# Antibody mutations at the surface of a DUF1150 family protein

The antibody Fv reviewed here covers a mixed surface on a DUF1150 family protein: largely hydrophobic strands, a glutamine-bearing helix that runs into a glycine-rich loop, and another helix with both aliphatic and amide side chains. All structures and binding outcomes are computational estimates, and none has been measured.

Target sequence: MHTPFDFKDDGDRIVYVKTVDVADLPDEVRQQAGGRDHLYAVHNAAGEQLALVADRRMAFVLARQNDLSPVAVH

Starting Fv: VH: QVQLVQSGAEVKKPGASVKVSCKASGYNFLESAIHWVRQAPGQGLEWMGYIYPSSGNTKYAQNFQDRVTMTRDTSISTAYMELSRLRSDDTAVYYCARDTQLVIGVHTLDYWGQGTTVTVSS VL: DIVMSQSPSSLSASVGDRVTITCKSSQSLRLPLQGGDFLAWYQQKPGKSPKLLIYWAKIRFSGVPDRFSGSGSGTDFTLTISSLQPEDFATYYCQQMRSPVTFGQGTKLEIK

Predicted complex (target, then binder):
Amino acid sequence: MHTPFDFKDDGDRIVYVKTVDVADLPDEVRQQAGGRDHLYAVHNAAGEQLALVADRRMAFVLARQNDLSPVAVH
Amino acid sequence: QVQLVQSGAEVKKPGASVKVSCKASGYNFLESAIHWVRQAPGQGLEWMGYIYPSSGNTKYAQNFQDRVTMTRDTSISTAYMELSRLRSDDTAVYYCARDTQLVIGVHTLDYWGQGTTVTVSS
Amino acid sequence: DIVMSQSPSSLSASVGDRVTITCKSSQSLRLPLQGGDFLAWYQQKPGKSPKLLIYWAKIRFSGVPDRFSGSGSGTDFTLTISSLQPEDFATYYCQQMRSPVTFGQGTKLEIK
Repeated sequence: MHTPFDFKDDGDRIVYVKTVDVADLPDEVRQQAGGRDHLYAVHNAAGEQLALVADRRMAFVLARQNDLSPVAVH
Repeated sequence: QVQLVQSGAEVKKPGASVKVSCKASGYNFLESAIHWVRQAPGQGLEWMGYIYPSSGNTKYAQNFQDRVTMTRDTSISTAYMELSRLRSDDTAVYYCARDTQLVIGVHTLDYWGQGTTVTVSS
Repeated sequence: DIVMSQSPSSLSASVGDRVTITCKSSQSLRLPLQGGDFLAWYQQKPGKSPKLLIYWAKIRFSGVPDRFSGSGSGTDFTLTISSLQPEDFATYYCQQMRSPVTFGQGTKLEIK
């Protein structure tokens, strides 16, 4: 079974920023969310979560510091 | 605008306890961990631990695990650090500091309290 | 715990000089695929609280002058002051940003 997505890993280094509902997270992560309802996960082309970030704009900064090309989903 | 205001200087004898307060204003107290860092005279910075005000969850540095308690009162936006069984080498300035919480599990201390001098002497 | 070593322990420099301070960690602070080098720099003037200068090795905190810059990756990091000003007299600390948090021992910068 293959994923339906085929991202270019070597040319674009694309990651995407996905909103995560804190209620869906494990208890130990939820306790670090500071009363927030949502966090922002950065995912690579393979769908792997690379980071969990409290501020959407800072998710872009983190990605660009690592030479990645972040894409926002509205 | 973000401000952390600490309680005043303390003089204690060995074996006593001290409780330092840190009142936060200018931001949502629940959103960010509060860290405690101390600095002995002429020495560097030593991390003691943190508390997440929303949950009350704490983590302590190994060297302080058995003597430190960090608490908070969310109704007055105040964090506390209590250090027990004081020794003369606990003489230091004790700082509270706000964690930016930009990346979960990664700690940057963007605003610091003014410091509280604790002197432990016979 | 991750040990942070700063060099030099102290230095003297003149206004206008370019100054570099180095920080070395006992383990890589780079998280491949998770982002950044998790290192911060702080400035502390005598009798005052520390102030955040740089986070994630290279990002200047709000209000920090352009003359301050961070560089490096992995285990080796540098804070550079491109043109030293009289107000830059202070002690500088690096910090690795993961739990348990650890600091370098500090570098005292004296201005002549």

Numbering runs sequentially along each chain and follows no antibody scheme. Each mutant is compared with its parent, the best design up to that point.

## Glutamine in place of heavy-chain Tyr52, threonine in place of Ser55

Together these mutations are predicted to be harmful. They remove an aromatic ring and add a branched side chain in CDR-H2, but neither parent nor mutant is placed reliably on the target, so the cause is unclear.

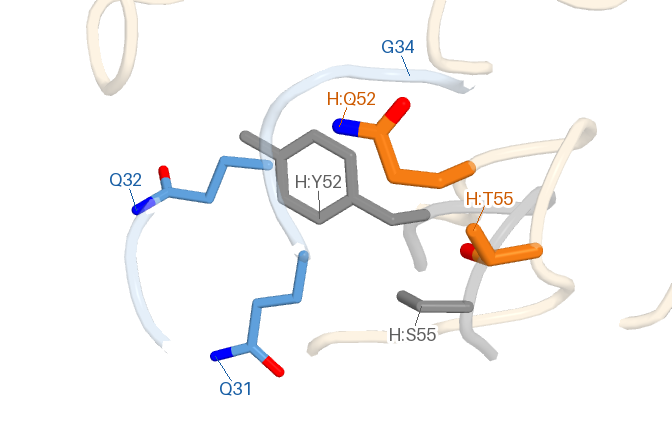
Heavy-chain Tyr52 and Ser55 (gray) become glutamine and threonine (orange), shown with target Gln31, Gln32 and Gly34 (blue). These views use one predicted model apiece and draw its polar contacts as dashes; the text counts only contacts that most of the models share.

## Asparagine in place of heavy-chain Glu31

This mutation is expected to hurt. CDR-H1 trades a negative charge for a shorter, neutral amide, with no dependable model of either complex to explain the loss.

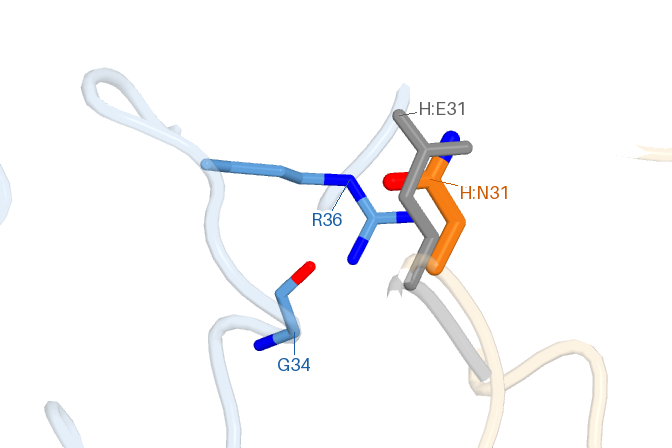
Asparagine replaces heavy-chain Glu31, shown with target Gly34 and Arg36.

## Tyrosine in place of light-chain Gly36

Tyrosine here is predicted to be harmless, and the parent stays. With the docking uncertain before and after, this says little about how much room CDR-L1 has.

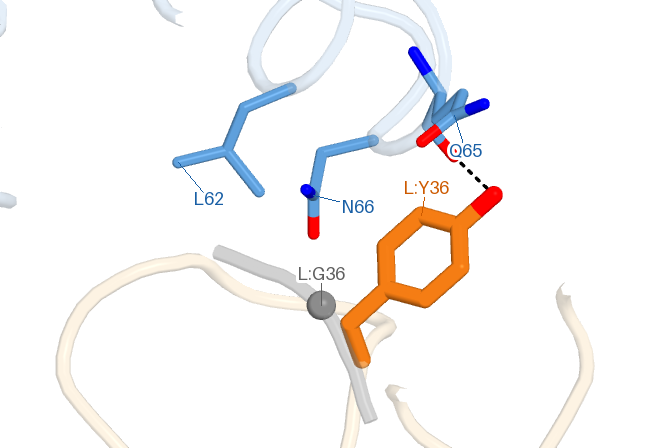
Tyrosine replaces light-chain Gly36, shown with target Leu62, Gln65 and Asn66.

## Serine in place of heavy-chain Val103

Serine at this CDR-H3 position is expected to hurt. Losing a hydrophobic side chain may be the cost, although neither model offers trustworthy contacts.

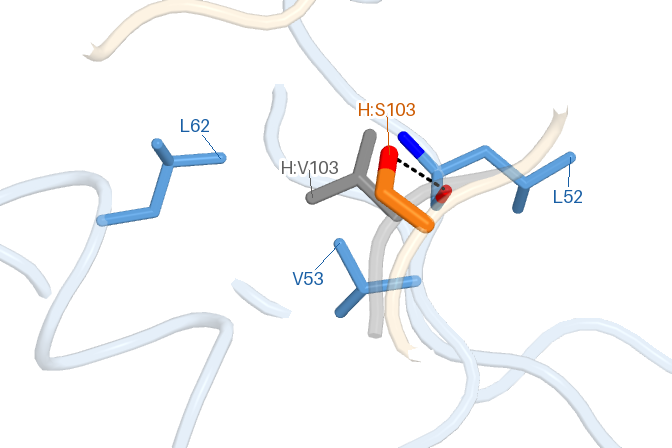
Serine replaces heavy-chain Val103, shown with target Leu52, Val53 and Leu62.

## Tryptophan in place of heavy-chain Leu102

The larger residue is predicted to be harmless and is not kept. Unlike its parent, the mutant has a well-defined placement: Trp102, in CDR-H3, forms a backbone-to-backbone hydrogen bond with target Ala54 and rests against target Met58. These contacts bring no clear advantage.

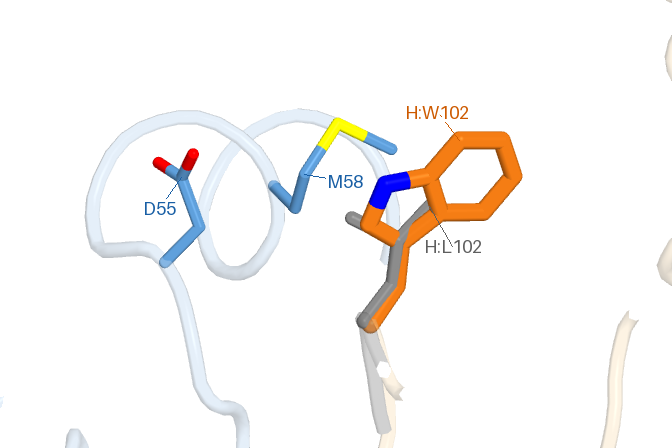
Tryptophan replaces heavy-chain Leu102, shown with target Asp55 and Met58.

## Serine in place of heavy-chain Gly105

This mutation is predicted to be harmful. CDR-H3 may need glycine's flexibility or small size, but both complexes are too uncertain to tell.

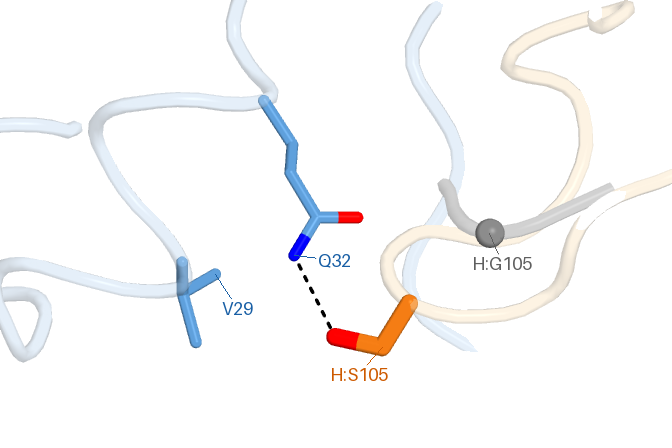
Serine replaces heavy-chain Gly105, shown with target Val29 and Gln32.

## Histidine in place of light-chain Arg30

Histidine is expected to hurt. It has less reach than arginine and is mostly uncharged, but no reliable contacts show which difference matters in CDR-L1.

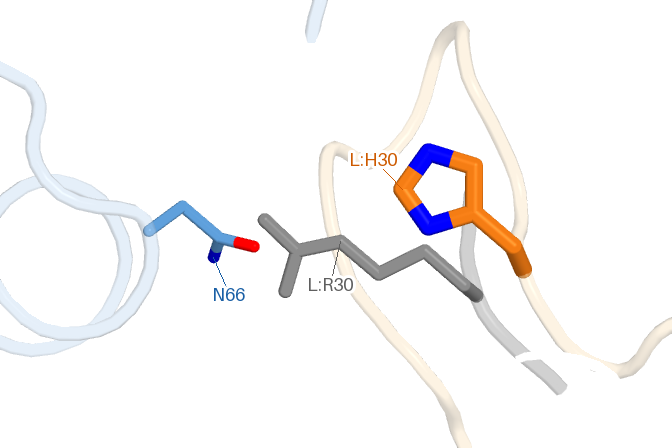
Histidine replaces light-chain Arg30, shown with target Asn66.

## Leucine in place of light-chain Gly35

Leucine is expected to help greatly, and this mutant becomes the parent. The previously uncertain complex is now well defined, with Leu35 of CDR-L1 nestled against target Val42, Leu50, Leu62 and Asn66. It probably anchors the loop in a mostly hydrophobic patch between strands and helix, which glycine cannot fill.

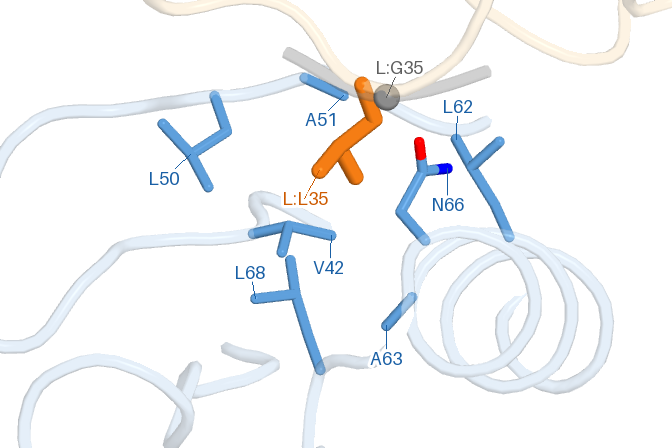
Leucine replaces light-chain Gly35, shown with target residues including Val42, Leu50, Leu62 and Asn66.

## Threonine in place of light-chain Leu33

This exchange is predicted to be harmless and is not carried forward. Leu33 lies against target Glu48, whereas threonine only grazes target Glu48, Gln49 and Leu50. Light-chain Trp56 gains a backbone hydrogen bond to target Gln65. A large hydrophobic residue seems dispensable at this partly polar spot.

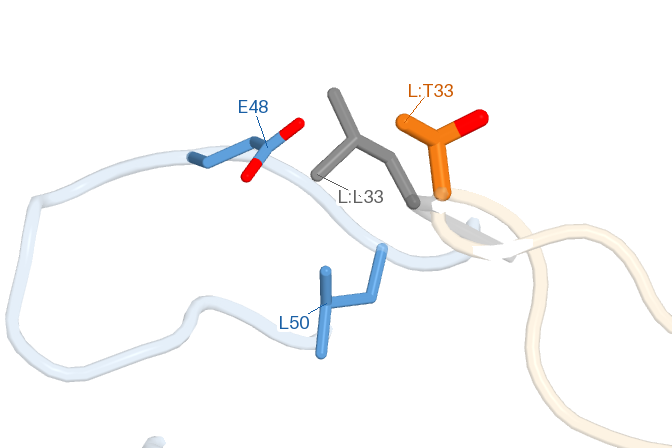
Threonine replaces light-chain Leu33, shown with target Glu48 and Leu50.

## Glutamine in place of light-chain Leu35

Glutamine is predicted to be harmful. It still meets target Asn66 and reaches Leu68, but gives up leucine's contacts with target Val42, Leu50 and Leu62. A new backbone hydrogen bond from heavy-chain Gly105 to target Gln32 does not compensate, suggesting that the patch needs hydrophobic character as well as bulk.

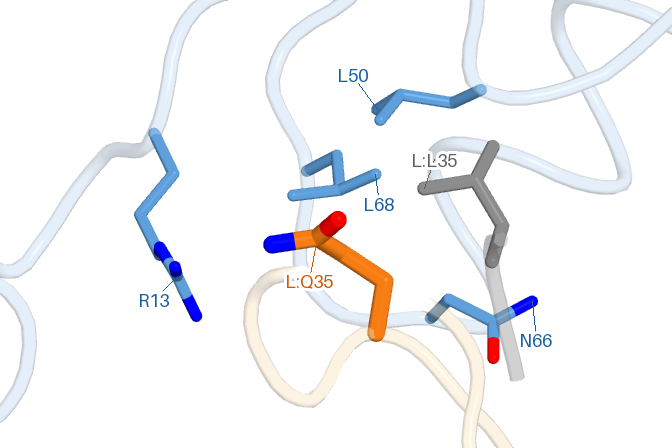
Glutamine replaces light-chain Leu35, with the parent overlaid on the new pose and target Arg13, Leu50, Asn66 and Leu68 drawn.

## Asparagine in place of heavy-chain Ser54

This CDR-H2 mutation is expected to hurt. Serine fits against target Gly34, while asparagine only brushes Gly34 and Gly35. Heavy-chain Ser55 loses its hydrogen bond to the target Gln31 backbone, although light-chain Leu35 gains a backbone bond with target Leu50. The larger side chain may nudge CDR-H2 out of position.

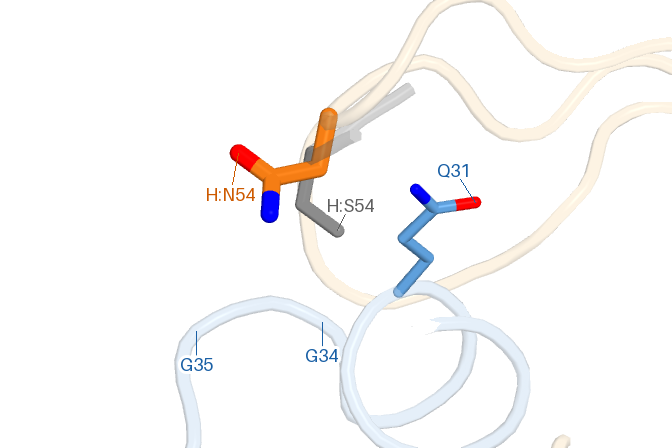
Asparagine replaces heavy-chain Ser54, shown with target Gln31, Gly34 and Gly35.

## Histidine in place of light-chain Gly36

Histidine here is predicted to be very harmful. Glycine hydrogen-bonds to target Asn66 through its backbone; histidine also bonds to Asn66 and adds contact with target Leu62. Across the interface, however, heavy-chain Ser54 loses its contact with target Gly34, and heavy-chain Ser55 lets go of target Gln31. Bulk here may shift the whole Fv.

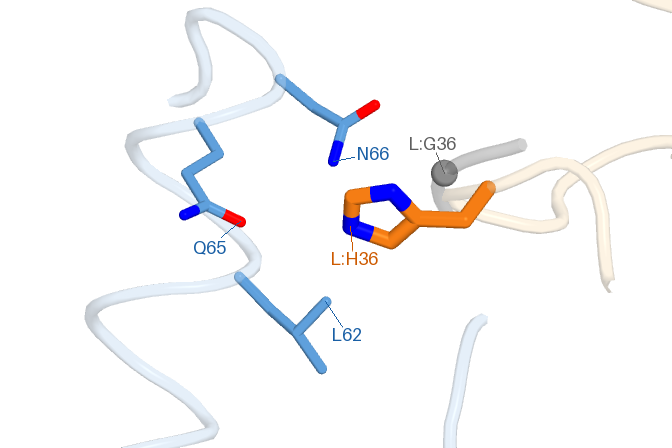
Histidine replaces light-chain Gly36, shown with target Leu62, Gln65 and Asn66.

## Arginine in place of heavy-chain Ser54

Arginine is expected to hurt badly. The parent holds serine against target Gly34, whereas the mutant cannot be placed with confidence. As with asparagine, a plausible reason is that close approach to the glycine loop requires a small residue.

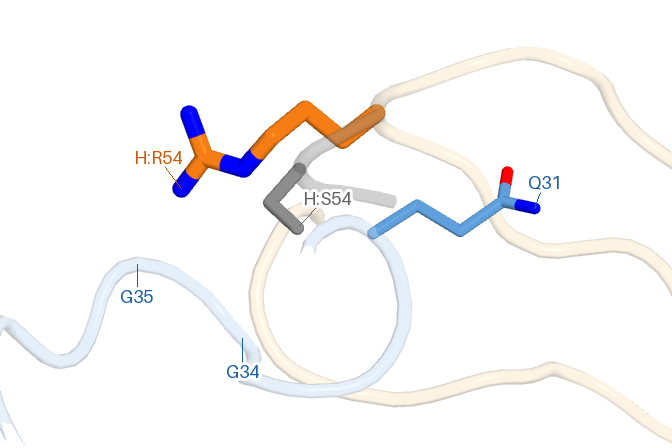
Arginine replaces heavy-chain Ser54, shown with target Gln31, Gly34 and Gly35.

## Aspartate in place of heavy-chain Leu102

Aspartate is predicted to be helpful and is carried forward. The backbone hydrogen bond with target Ala54 persists, while leucine's contact with target Met58 drops out of this model. Leucine, tryptophan and aspartate all make that bond, so the contacts do not explain the gain.

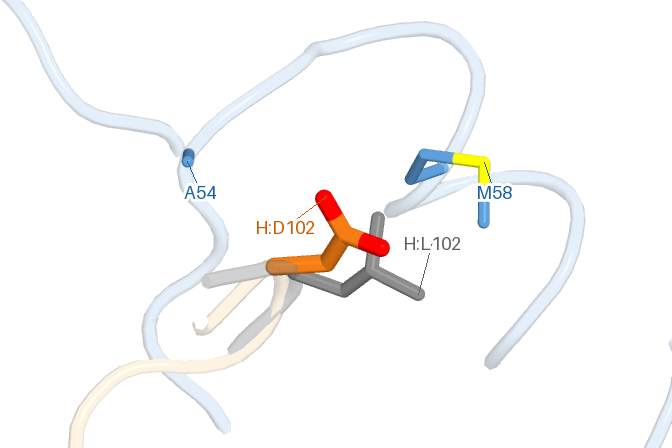
Aspartate replaces heavy-chain Leu102, shown with target Ala54 and Met58.

## Valine in place of heavy-chain Asn57, asparagine in place of light-chain Leu33

The pair is expected to help, and both mutations join the parent. Valine stays against target Gln31 without the hydrogen bond that Asn57 makes. Light-chain Asn33 trades leucine's packing against target Glu48 and Leu50 for glancing contacts with those two, Asn44 and Gln49. A polar residue may suit that edge, but neither mutation can be credited separately.

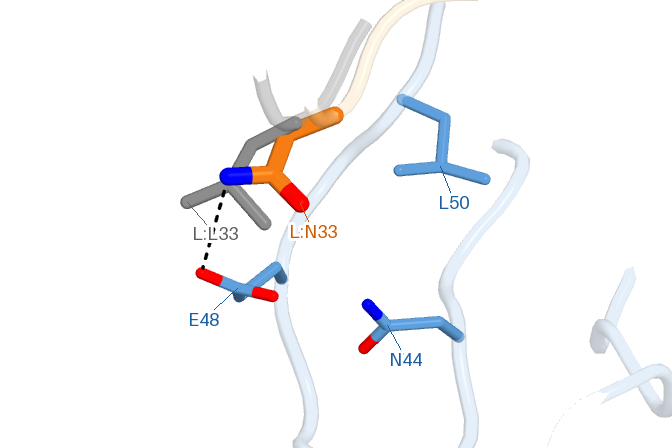
Asparagine replaces light-chain Leu33, shown with target Asn44, Glu48 and Leu50.

## Glutamate in place of heavy-chain Ser55, leucine in place of light-chain Gly36

This combination is predicted to be very harmful. Glutamate forms a salt bridge with target Arg30 but forfeits serine's packing and hydrogen bond at target Gln31. Leucine meets target Leu62 but loses glycine's backbone bond to target Asn66. Elsewhere, heavy-chain Gly105 gains a bond to target Gln32, and light-chain Leu35 reaches target Leu68. The small residues' hydrogen bonds may be worth more than these gains, though either mutation could be responsible.

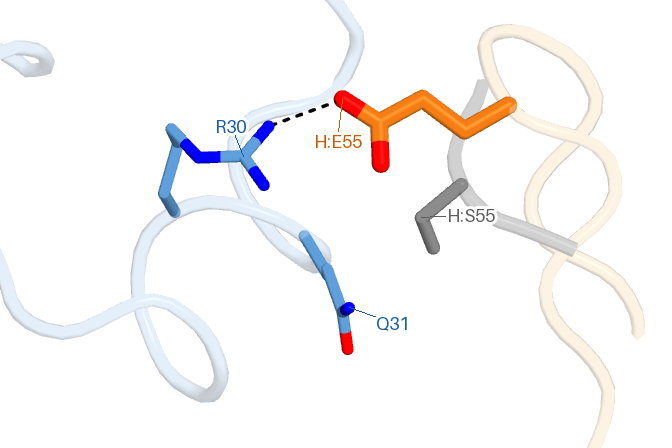
Glutamate replaces heavy-chain Ser55, shown with target Arg30 and Gln31.

## Tyrosine in place of heavy-chain Ser54, isoleucine in place of light-chain Gln34

These two mutations are expected to hurt. Tyrosine covers target Gly35 as well as Gly34, while isoleucine keeps glutamine's faint contact with target Leu50 and loses the one with Asn66. Light-chain Leu35 and Tyr55 gain contacts with target Ala63 and Met58, respectively. The added packing does not explain the decline, which fits a preference for a small heavy-chain residue 54 without isolating it.

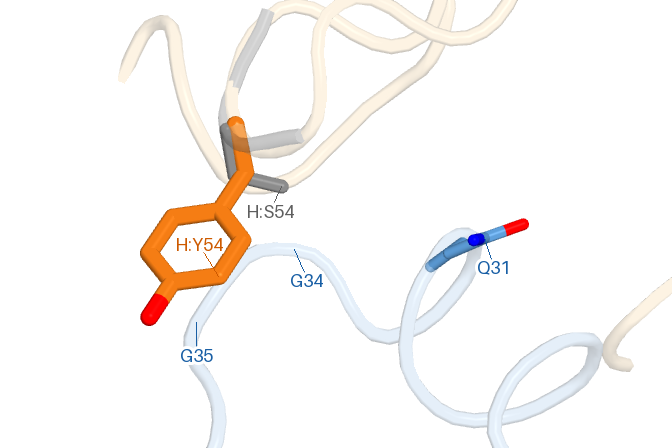
Tyrosine replaces heavy-chain Ser54, shown with target Gln31, Gly34 and Gly35.

## The best design and what the target favors

The best design carries light-chain Asn33 and Leu35 with heavy-chain Val57 and Asp102. It is predicted to be far better than the start, and its interface is modelled with confidence.

Final Fv: VH: QVQLVQSGAEVKKPGASVKVSCKASGYNFLESAIHWVRQAPGQGLEWMGYIYPSSGVTKYAQNFQDRVTMTRDTSISTAYMELSRLRSDDTAVYYCARDTQDVIGVHTLDYWGQGTTVTVSS VL: DIVMSQSPSSLSASVGDRVTITCKSSQSLRLPNQLGDFLAWYQQKPGKSPKLLIYWAKIRFSGVPDRFSGSGSGTDFTLTISSLQPEDFATYYCQQMRSPVTFGQGTKLEIK

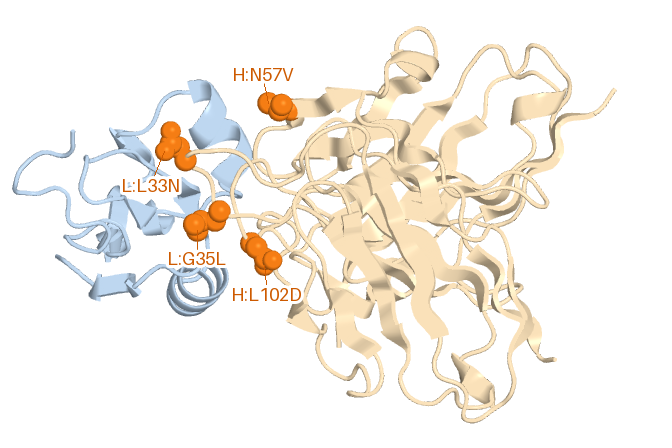
The final complex, with the target pale blue, the binder pale orange and side chains that differ from the start as orange spheres.

Above all, the predictions favor a hydrophobic anchor at light-chain position 35, where leucine finally sits against target Leu50, Ala51, Leu62 and Asn66. Around it, light-chain Arg30 and Gly36 hydrogen-bond to target Asn66, while light-chain Trp56 and Ile59 cover target Leu62 and Gln65.

Along the target's strand, they favor backbone pairing supported by aliphatic side chains. Heavy-chain Asp102 and Ile104 pair with target Ala54 and Leu52, heavy-chain Val103 rests on target Val53, and Asp102 also touches target Met58 in the final model. In CDR-H2, they favor small residues, with Ser54 against target Gly34 and Ser55 bonded to the target Gln31 backbone, alongside Tyr52 bonded to target Gln32.

Light-chain position 33 and heavy-chain position 102 appear tolerant of varied chemistry. The predictions argue against glycine or a polar amide at the anchor, serine at heavy-chain positions 103 and 105, and, once the anchor is present, added bulk at heavy-chain position 54 or light-chain position 36, even where it makes new local contacts.